Researcher: A lone tyrosine sits among the helices of this site, on a DUF2789 domain-containing protein from Rhodocyclales. The binder is a nanobody, numbered sequentially rather than by an antibody scheme.

Target: MKHVNRSLEDLFAQLGLKSDHESIEQFIAQHHPIPNEVALYRATIWTPAQRTFLKEEIIGDGEWALAIDELNRRLH

Starting nanobody: QVQLQESGGGLVQAGGSLRLSCATSTHLSSRYLIAWFRQAPGKEREFVAVLFLSSGDTDYANSVKNRFTISRDNAKNTVYLQMNSLKPEDTAVYYCAASKDWLWIGRPERYDNWGQGTQVTVSS

Backbone model:
């Protein structure tokens, strides 16, 4: 099992978003909830580059898995 | 409980085309996604394509993008993989699988139901 080395803060920074705790909470509050039938990476809130990054990490077995799980849970 | 059966595999020359079918034993609800994976000898199963039954949305592995198309015939409980411009590196056993995990679409362990596989061999 791949051990996750990246935090939700790291994920937000990688997505080009403000990544301090307060900014993350504000982002989630602004966009929650995404409809349950919409996959995380397909939500309309992402830029094309953000969508591509998320899709590639979701398809691959990357270091971002736990952070992506948390983001998915928080936004849905 | 849900059973999947692939068909349509065979031997084809490079540059050729094949269409694989994945028949389901029952009508799958919109909560499912259907994916194709493939496994070449000595390699792990790899993601090929996905179809989300709720929206009809599709996605593809980069290695097959623009050559393969996943589609469905809802009336026949069948999902297809149209494979064009086939290359020797496409040689593999192809599997269809179903899951309700909409996040981890490329991870074989997240799929609950699998077909038995169909062999595709692309000769040079």
């Amino acid at each position: 099992m791949k051990h996750v080395n990246r935090s939700l803060e790291d994920l937000f920074a990688q997505l080009g978003l403000k990544s301090d705790h307060e900014s993350i909470e504000q982002f989630i509050a602004q966009h929650h909830p995404i409809p349950n039938e919409v996959a995380l990476y397909r939500a309309t809130i992402w830029t094309p580059a953000q969508r591509t990054f998320l899709k590639e990490e979701i398809i691959g077995d990357g270091e971002w898995a736990l952070a992506i799980d948390e983001l998915n849970r928080r936004l849905h | 409980q849900v059973q999947l059966q692939e068909s349509g595999g065979g031997l084809v020359q490079a540059g050729g085309s094949l269409r694989l079918s994945c028949a389901t034993s029952t009508h799958l609800s919109s909560r499912y996604l259907i994916a194709w994976f493939r496994q070449a000898p000595g390699k792990e199963r790899e993601f090929v394509a996905v179809l989300f039954l709720s929206s009809g949305d599709t996605d593809y592995a980069n290695s097959v993008k623009n050559r393969f198309t996943i589609s469905r015939d809802n009336a026949k409980n069948t999902v297809y993989l149209q494979m064009n411009s086939l290359k020797p590196e496409d040689t593999a056993v192809y599997y269809c699988a179903a899951s309700k995990d909409w996040l981890w679409i490329g991870r074989p362990e997240r799929y609950d139901n699998w077909g038995q596989g169909t062999q595709v061999t692309v000769s040079s």

Modeller: All structures and binding effects here are computed, not measured. That tyrosine, target Tyr41, meets the binder's Phe52 and Asp59 in CDR2 and Ile105 in CDR3.

Researcher: The first round is W104F. In CDR3, Trp104 lies against target Ile58, Ala65, Ile68 and Asp69, and hydrogen-bonds to Asp69. Might the variant bind more poorly?

Modeller: Yes, far poorer binding is expected, and no reliable pose emerges. Phenylalanine is smaller and lacks the indole NH, so both fit and hydrogen bonding probably suffer.

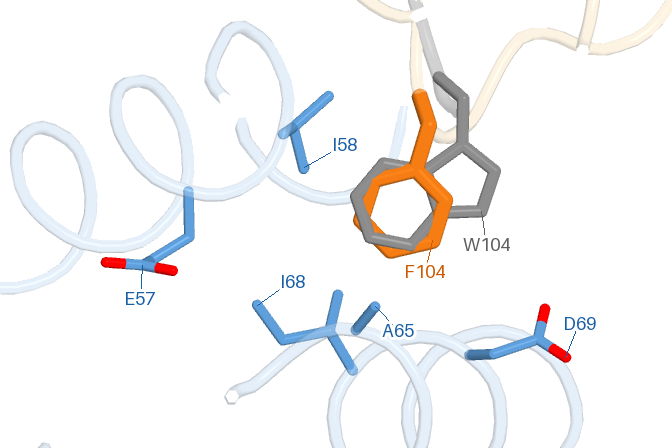
W104F near target Ile58, Ala65, Ile68 and Asp69, with the old side chain gray, the new one orange and target residues blue. The close-ups each come from a single predicted structure, whose polar contacts are dashed; the text counts only contacts that most of the models share.

Researcher: W102L replaces a CDR3 tryptophan resting on target Glu37 and Val38. Does binding go down?

Modeller: No, predicted binding goes up, and this becomes the incumbent, the design that further replacements build on. Leu102 touches target Glu37 and Ala39; a smaller side chain may fit this loop more easily.

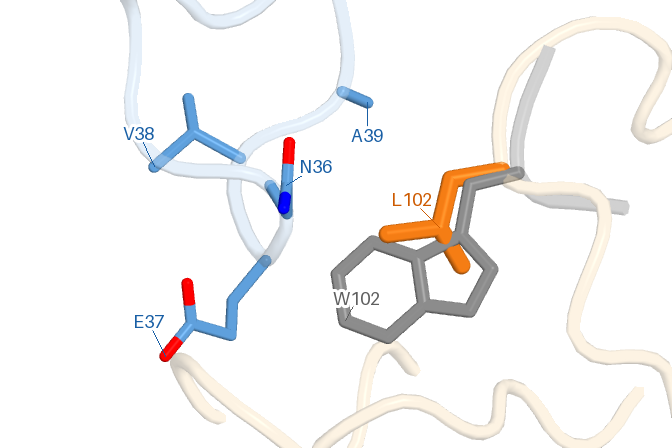
W102L beside target Glu37, Val38 and Ala39.

Researcher: CDR3's Gly106 only grazes target Ile59. Is G106T an upgrade?

Modeller: No, a predicted downgrade. Thr106 settles against target Ile59, and the backbone of binder Thr58 gains a hydrogen bond to target Arg42. But binder Phe47 and Ile105 lose that isoleucine, suggesting that the branched threonine displaces its neighbours.

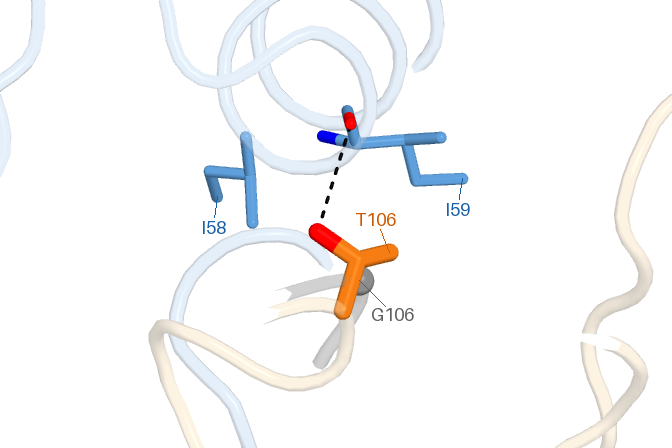
G106T beside target Ile58 and Ile59.

Researcher: W104F returns, now alongside Leu102, with Trp104 still on its hydrophobic patch and bonded to target Asp69. Should we expect weaker binding?

Modeller: Yes, much weaker in the prediction, again without a dependable pose. Leu102 apparently cannot compensate for the missing indole.

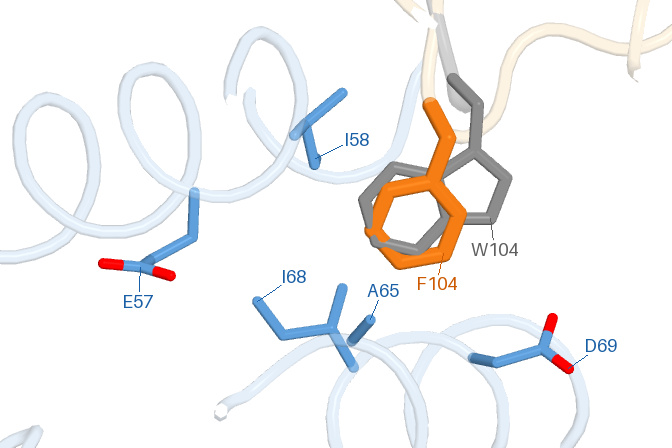
W104F among target Ile58, Ala65, Ile68 and Asp69.

Researcher: W104V puts valine at that same patch. Does binding drop?

Modeller: Yes, computed binding drops sharply, and no clear complex forms. Valine probably leaves much of the patch uncovered, and its side chain cannot hydrogen-bond to target Asp69.

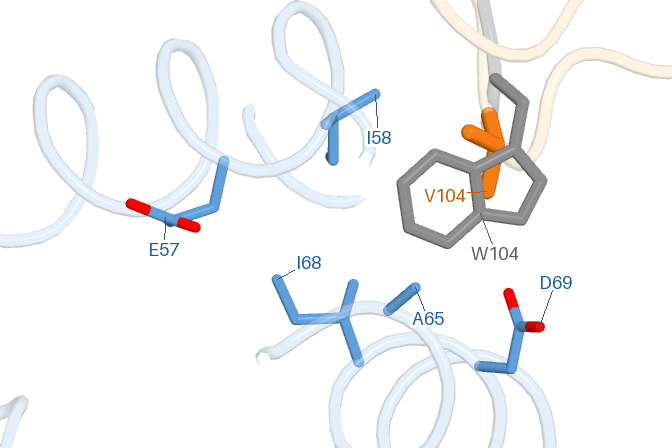
W104V among target Ile58, Ala65, Ile68 and Asp69.

Researcher: Arg107 in CDR3 just brushes target Ala65. Is R107Y an improvement?

Modeller: No, a predicted step down. Tyr107 touches target Ile58 and hydrogen-bonds to the backbone of target Glu57, Gly60 and Gly62, while binder Gly106 gains a backbone bond to Ile58. However, binder Leu103 loses target Asp69. That loss, or removing a positive charge near acidic residues, may outweigh the new bonds.

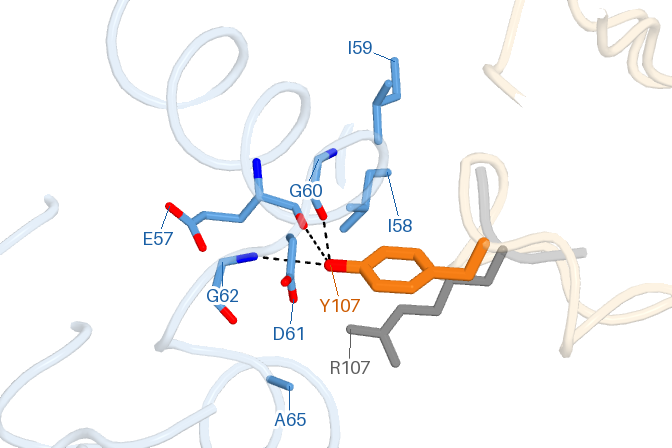
R107Y beside target Glu57, Ile58, Gly60 and Gly62.

Researcher: This round pairs D57Y with G106K. CDR2's Asp57 forms a salt bridge with target Arg42, and Gly106 skims target Ile59. Might binding be poorer?

Modeller: Yes, it is expected to be far poorer, with no trustworthy pose. Crowding at binder position 106 is plausible, but either replacement could be responsible.

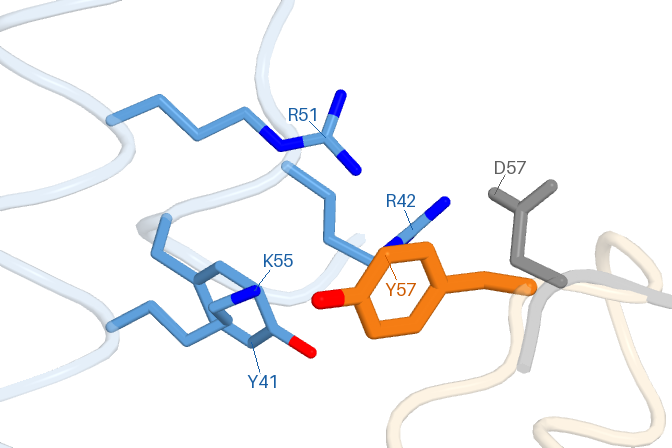
D57Y, laid onto the earlier design's pose, near target Tyr41, Arg42 and Lys55.

Researcher: Next come R31Y and F52R. CDR1's Arg31 has no stable target contact, while Phe52 lies against target Ala39, Tyr41 and Arg42. Does binding go down?

Modeller: Yes, modelled binding goes down. Tyr31 finds no lasting contact either. Arg52 hydrogen-bonds to target Tyr41 but sits close to the positive Arg42, and binder Leu103 loses target Leu40, Ile68 and Asp69. Charge repulsion is a likely cause, though neither replacement is isolated.

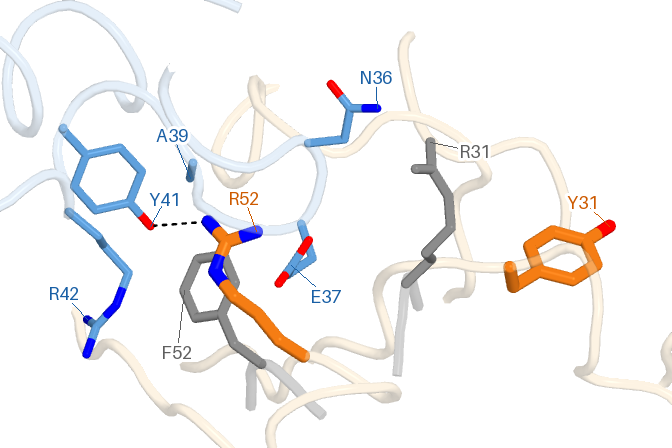
F52R and R31Y, with target Ala39, Tyr41 and Arg42.

Researcher: D57G changes the binder aspartate that pairs with target Arg42. Is it an upgrade?

Modeller: Yes, a predicted upgrade, and it joins W102L in the incumbent. Gly57 hardly reaches Arg42, and binder Lys65 now lies near the like-charged target Lys55, so the contacts do not explain the gain. Glycine may let CDR2 adopt a more comfortable shape.

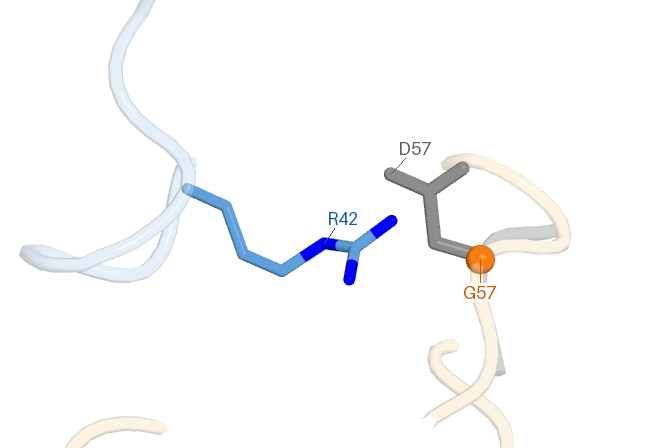
D57G beside target Arg42.

Researcher: Now S54F with L103Y. CDR2's Ser54 touches target Glu37 and hydrogen-bonds to its backbone; CDR3's Leu103 nestles among target Leu40, Ile58, Ile68, Asp69 and Asn72. Might this pair bind more weakly?

Modeller: Yes, far weaker binding is predicted, without a settled pose. Tyrosine may be too large for the leucine's pocket, although losing the serine's bond could also matter.

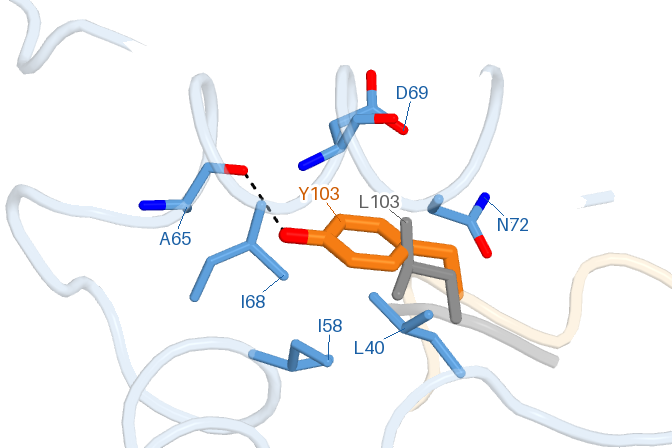
L103Y among target Leu40, Ile58, Ile68 and Asn72.

Researcher: S55L and D59R are both in CDR2. Ser55 grazes target Arg42; Asp59 hydrogen-bonds to target Tyr41 and forms salt bridges with Arg42 and Lys55. Does binding fall?

Modeller: Yes, steeply in the prediction, which gives no credible placement. An arginine facing two positive target residues is the likelier cause, but the effects cannot be separated.

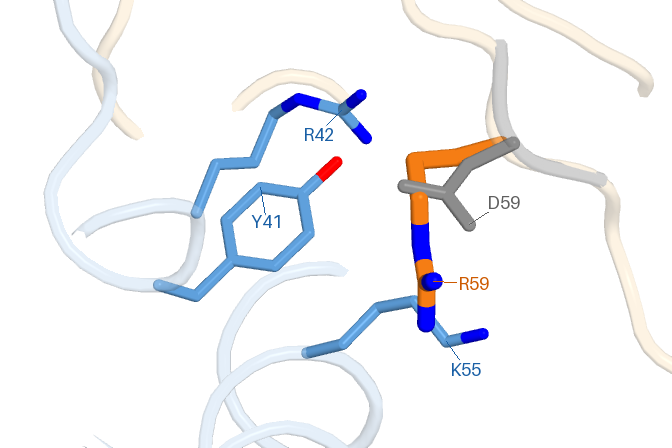
D59R, laid onto the earlier design's pose, near target Tyr41, Arg42 and Lys55.

Researcher: G57E comes with W104F. Gly57 scarcely meets target Arg42, while Trp104 covers the patch around target Ile68 and bonds to Asp69. Is this a step up?

Modeller: No, a large predicted step down, with the pose unresolved. W104F does comparable damage alone, so this says little about glutamate.

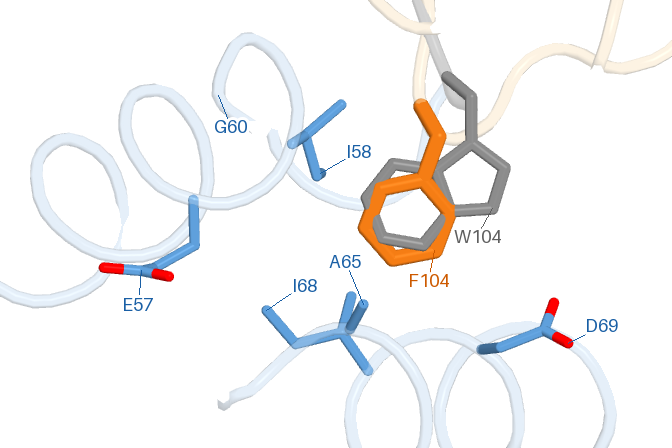
W104F near target Ile58, Ala65, Ile68 and Asp69.

Researcher: G106N replaces the glycine lightly touching target Ile59. Would poorer binding be expected?

Modeller: Yes, much poorer binding is expected. Asn106 rests on Ile59 and hydrogen-bonds to its backbone, and binder Lys65 is no longer near target Lys55. These changes do not account for the loss; perhaps asparagine strains the loop or is costly to strip of water.

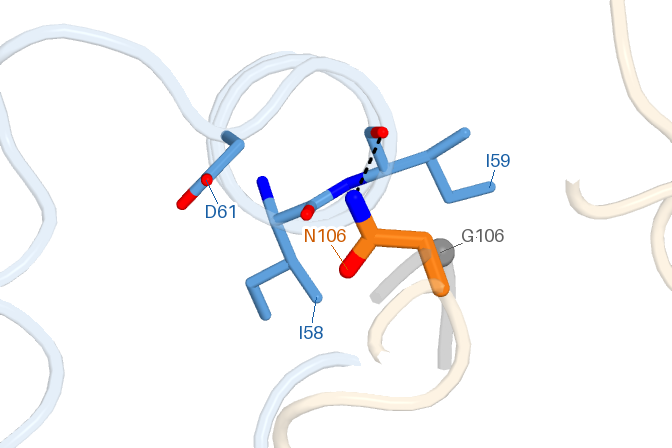
G106N beside target Ile58, Ile59 and Asp61.

Researcher: L103V alters the leucine in the pocket lined by target Leu40, Ile58 and Ile68. Does binding decline?

Modeller: Yes, predicted binding declines greatly, leaving no reliable pose. Valine is also hydrophobic but is shorter and branches earlier, so the pocket seems to need leucine's shape.

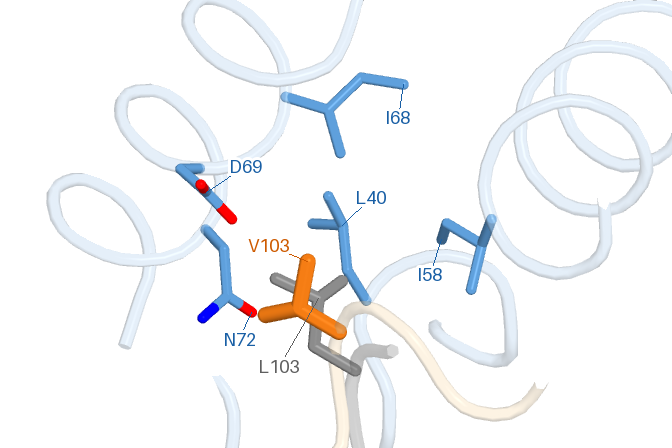
L103V among target Leu40, Ile58, Ile68 and Asn72.

Researcher: G106A and E109R are both in CDR3. Gly106 brushes target Ile59, and Glu109 has no consistent target partner. Is the pair an upgrade?

Modeller: Yes, a computed upgrade, and both enter the incumbent. Ala106 sits against target Ile59, binder Arg107 gains packing with target Asp61, and Arg109 makes no lasting contact. A methyl group may fill a small gap, or extra positive charge may suit the acidic surface nearby; neither can take sole credit.

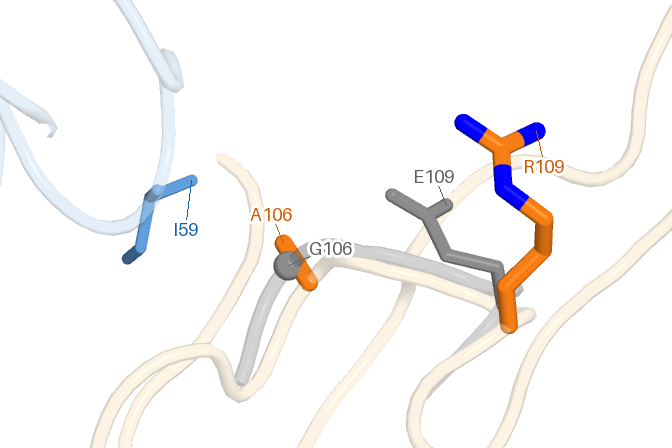
G106A and E109R, with target Ile59.

Researcher: Now A106W with R107K. Ala106 touches target Ile59, and Arg107 has a salt bridge to target Asp61. Might binding be weaker?

Modeller: Yes, it is modelled as far weaker. Trp106 spreads over target Tyr41, Lys55, Ile58 and Ile59. Lys107 bonds to the Ile59 backbone and touches Asp61 without a salt bridge. Binder Phe47 loses target Ile59, and binder Asp59 loses its Tyr41 packing and Arg42 bridge. The bulky ring may disturb its neighbours, though the lysine could share the blame.

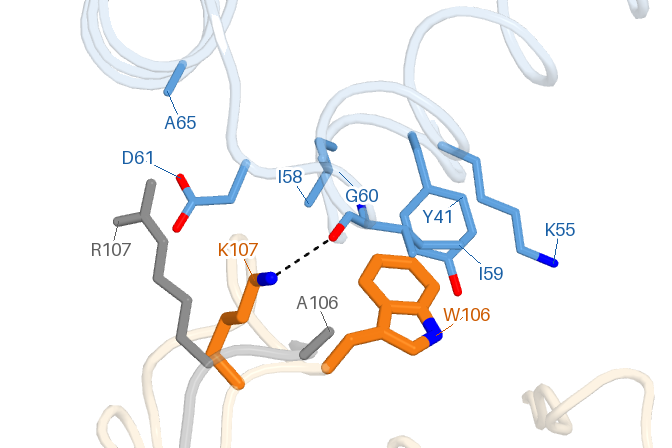
A106W and R107K near target Tyr41, Lys55, Ile59 and Asp61.

Researcher: D59L changes the binder aspartate linking target Tyr41, Arg42 and Lys55. Does binding go down?

Modeller: Yes, predicted binding goes far down. Leu59 touches target Tyr41, Lys55 and Ile59, but the hydrogen bond and salt bridges vanish. Binder Phe52, Ser54 and Ile105 also lose packing with target Arg42, Glu37 and Tyr41, respectively. Hydrophobic contact seems a poor substitute for the carboxylate.

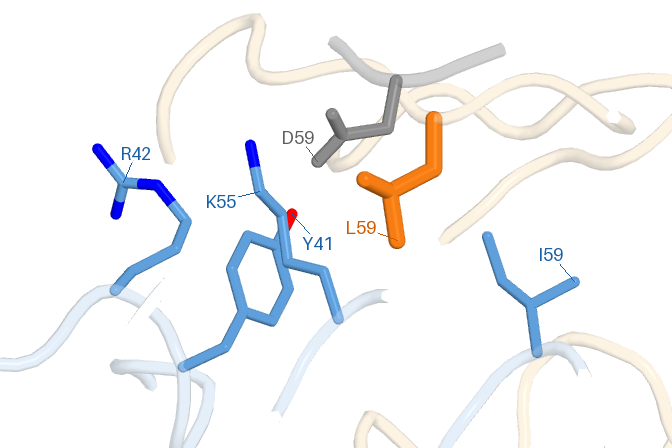
D59L beside target Tyr41, Arg42, Lys55 and Ile59.

Researcher: G57Y is paired with L103N. Gly57 skims target Arg42, and Leu103 fills the pocket by target Leu40 and Ile68. Is that an improvement?

Modeller: No, a major predicted setback, with no convincing pose. A polar amide probably suits that pocket badly, though the tyrosine's share is unknown.

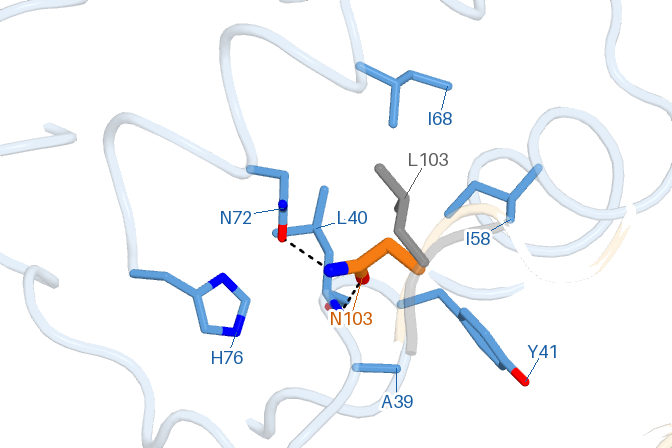
L103N among target Leu40, Ile58, Ile68 and Asn72.

Researcher: A106S and R107M replace the alanine on target Ile59 and the arginine paired with target Asp61. Might this variant bind more poorly?

Modeller: Yes, far poorer binding is expected. Ser106 keeps the Ile59 contact and hydrogen-bonds to the backbone of target Ile58 and Ile59, but Met107 has no stable partner. The lost salt bridge is a plausible cause, though serine may contribute.

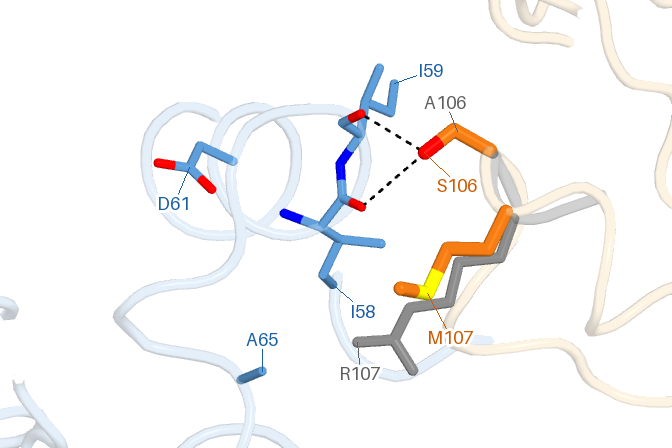
A106S and R107M near target Ile58, Ile59 and Asp61.

Researcher: Which design is best overall?

Modeller: The incumbent carrying W102L, D57G, G106A and E109R. It is predicted to bind far better than the start, with moderate confidence in its interface.

Final nanobody: QVQLQESGGGLVQAGGSLRLSCATSTHLSSRYLIAWFRQAPGKEREFVAVLFLSSGGTDYANSVKNRFTISRDNAKNTVYLQMNSLKPEDTAVYYCAASKDLLWIARPRRYDNWGQGTQVTVSS

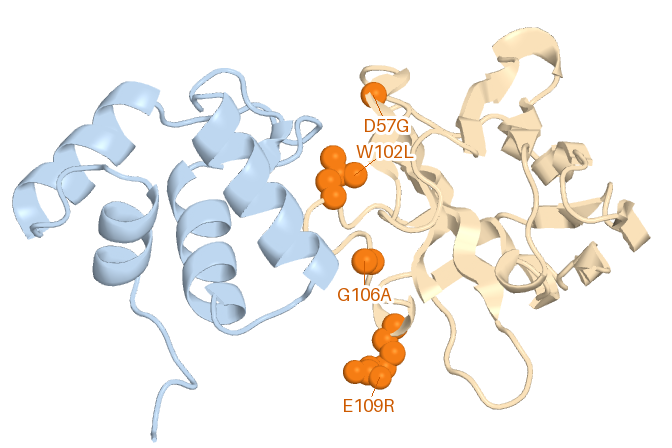
The whole final complex, with the target pale blue, the binder pale orange and side chains that differ from the start as orange spheres.

Researcher: What does this target want from a binder?

Modeller: The predictions favor a closely fitted hydrophobic core: binder Leu103 in the pocket by target Leu40, Ile58 and Ile68, and Trp104 beside it, bonding to target Asp69. They also favor binder Asp59 facing target Tyr41, Arg42 and Lys55, and probably Arg107 facing target Asp61. Binder Phe47, Phe52 and Ile105 supply the surrounding packing, and Ser54 a hydrogen bond to the target backbone.

At the binder's edges, they prefer leucine to tryptophan at 102, glycine to aspartate at 57, and alanine at 106 when accompanied by Arg109. They argue against reshaping positions 103 and 104, removing the negative charge at 59, going larger than alanine at 106 and, less certainly, placing positive charge beside target Arg42. Extra hydrogen bonds alone are a poor guide, since several variants gain them and are still predicted to bind worse.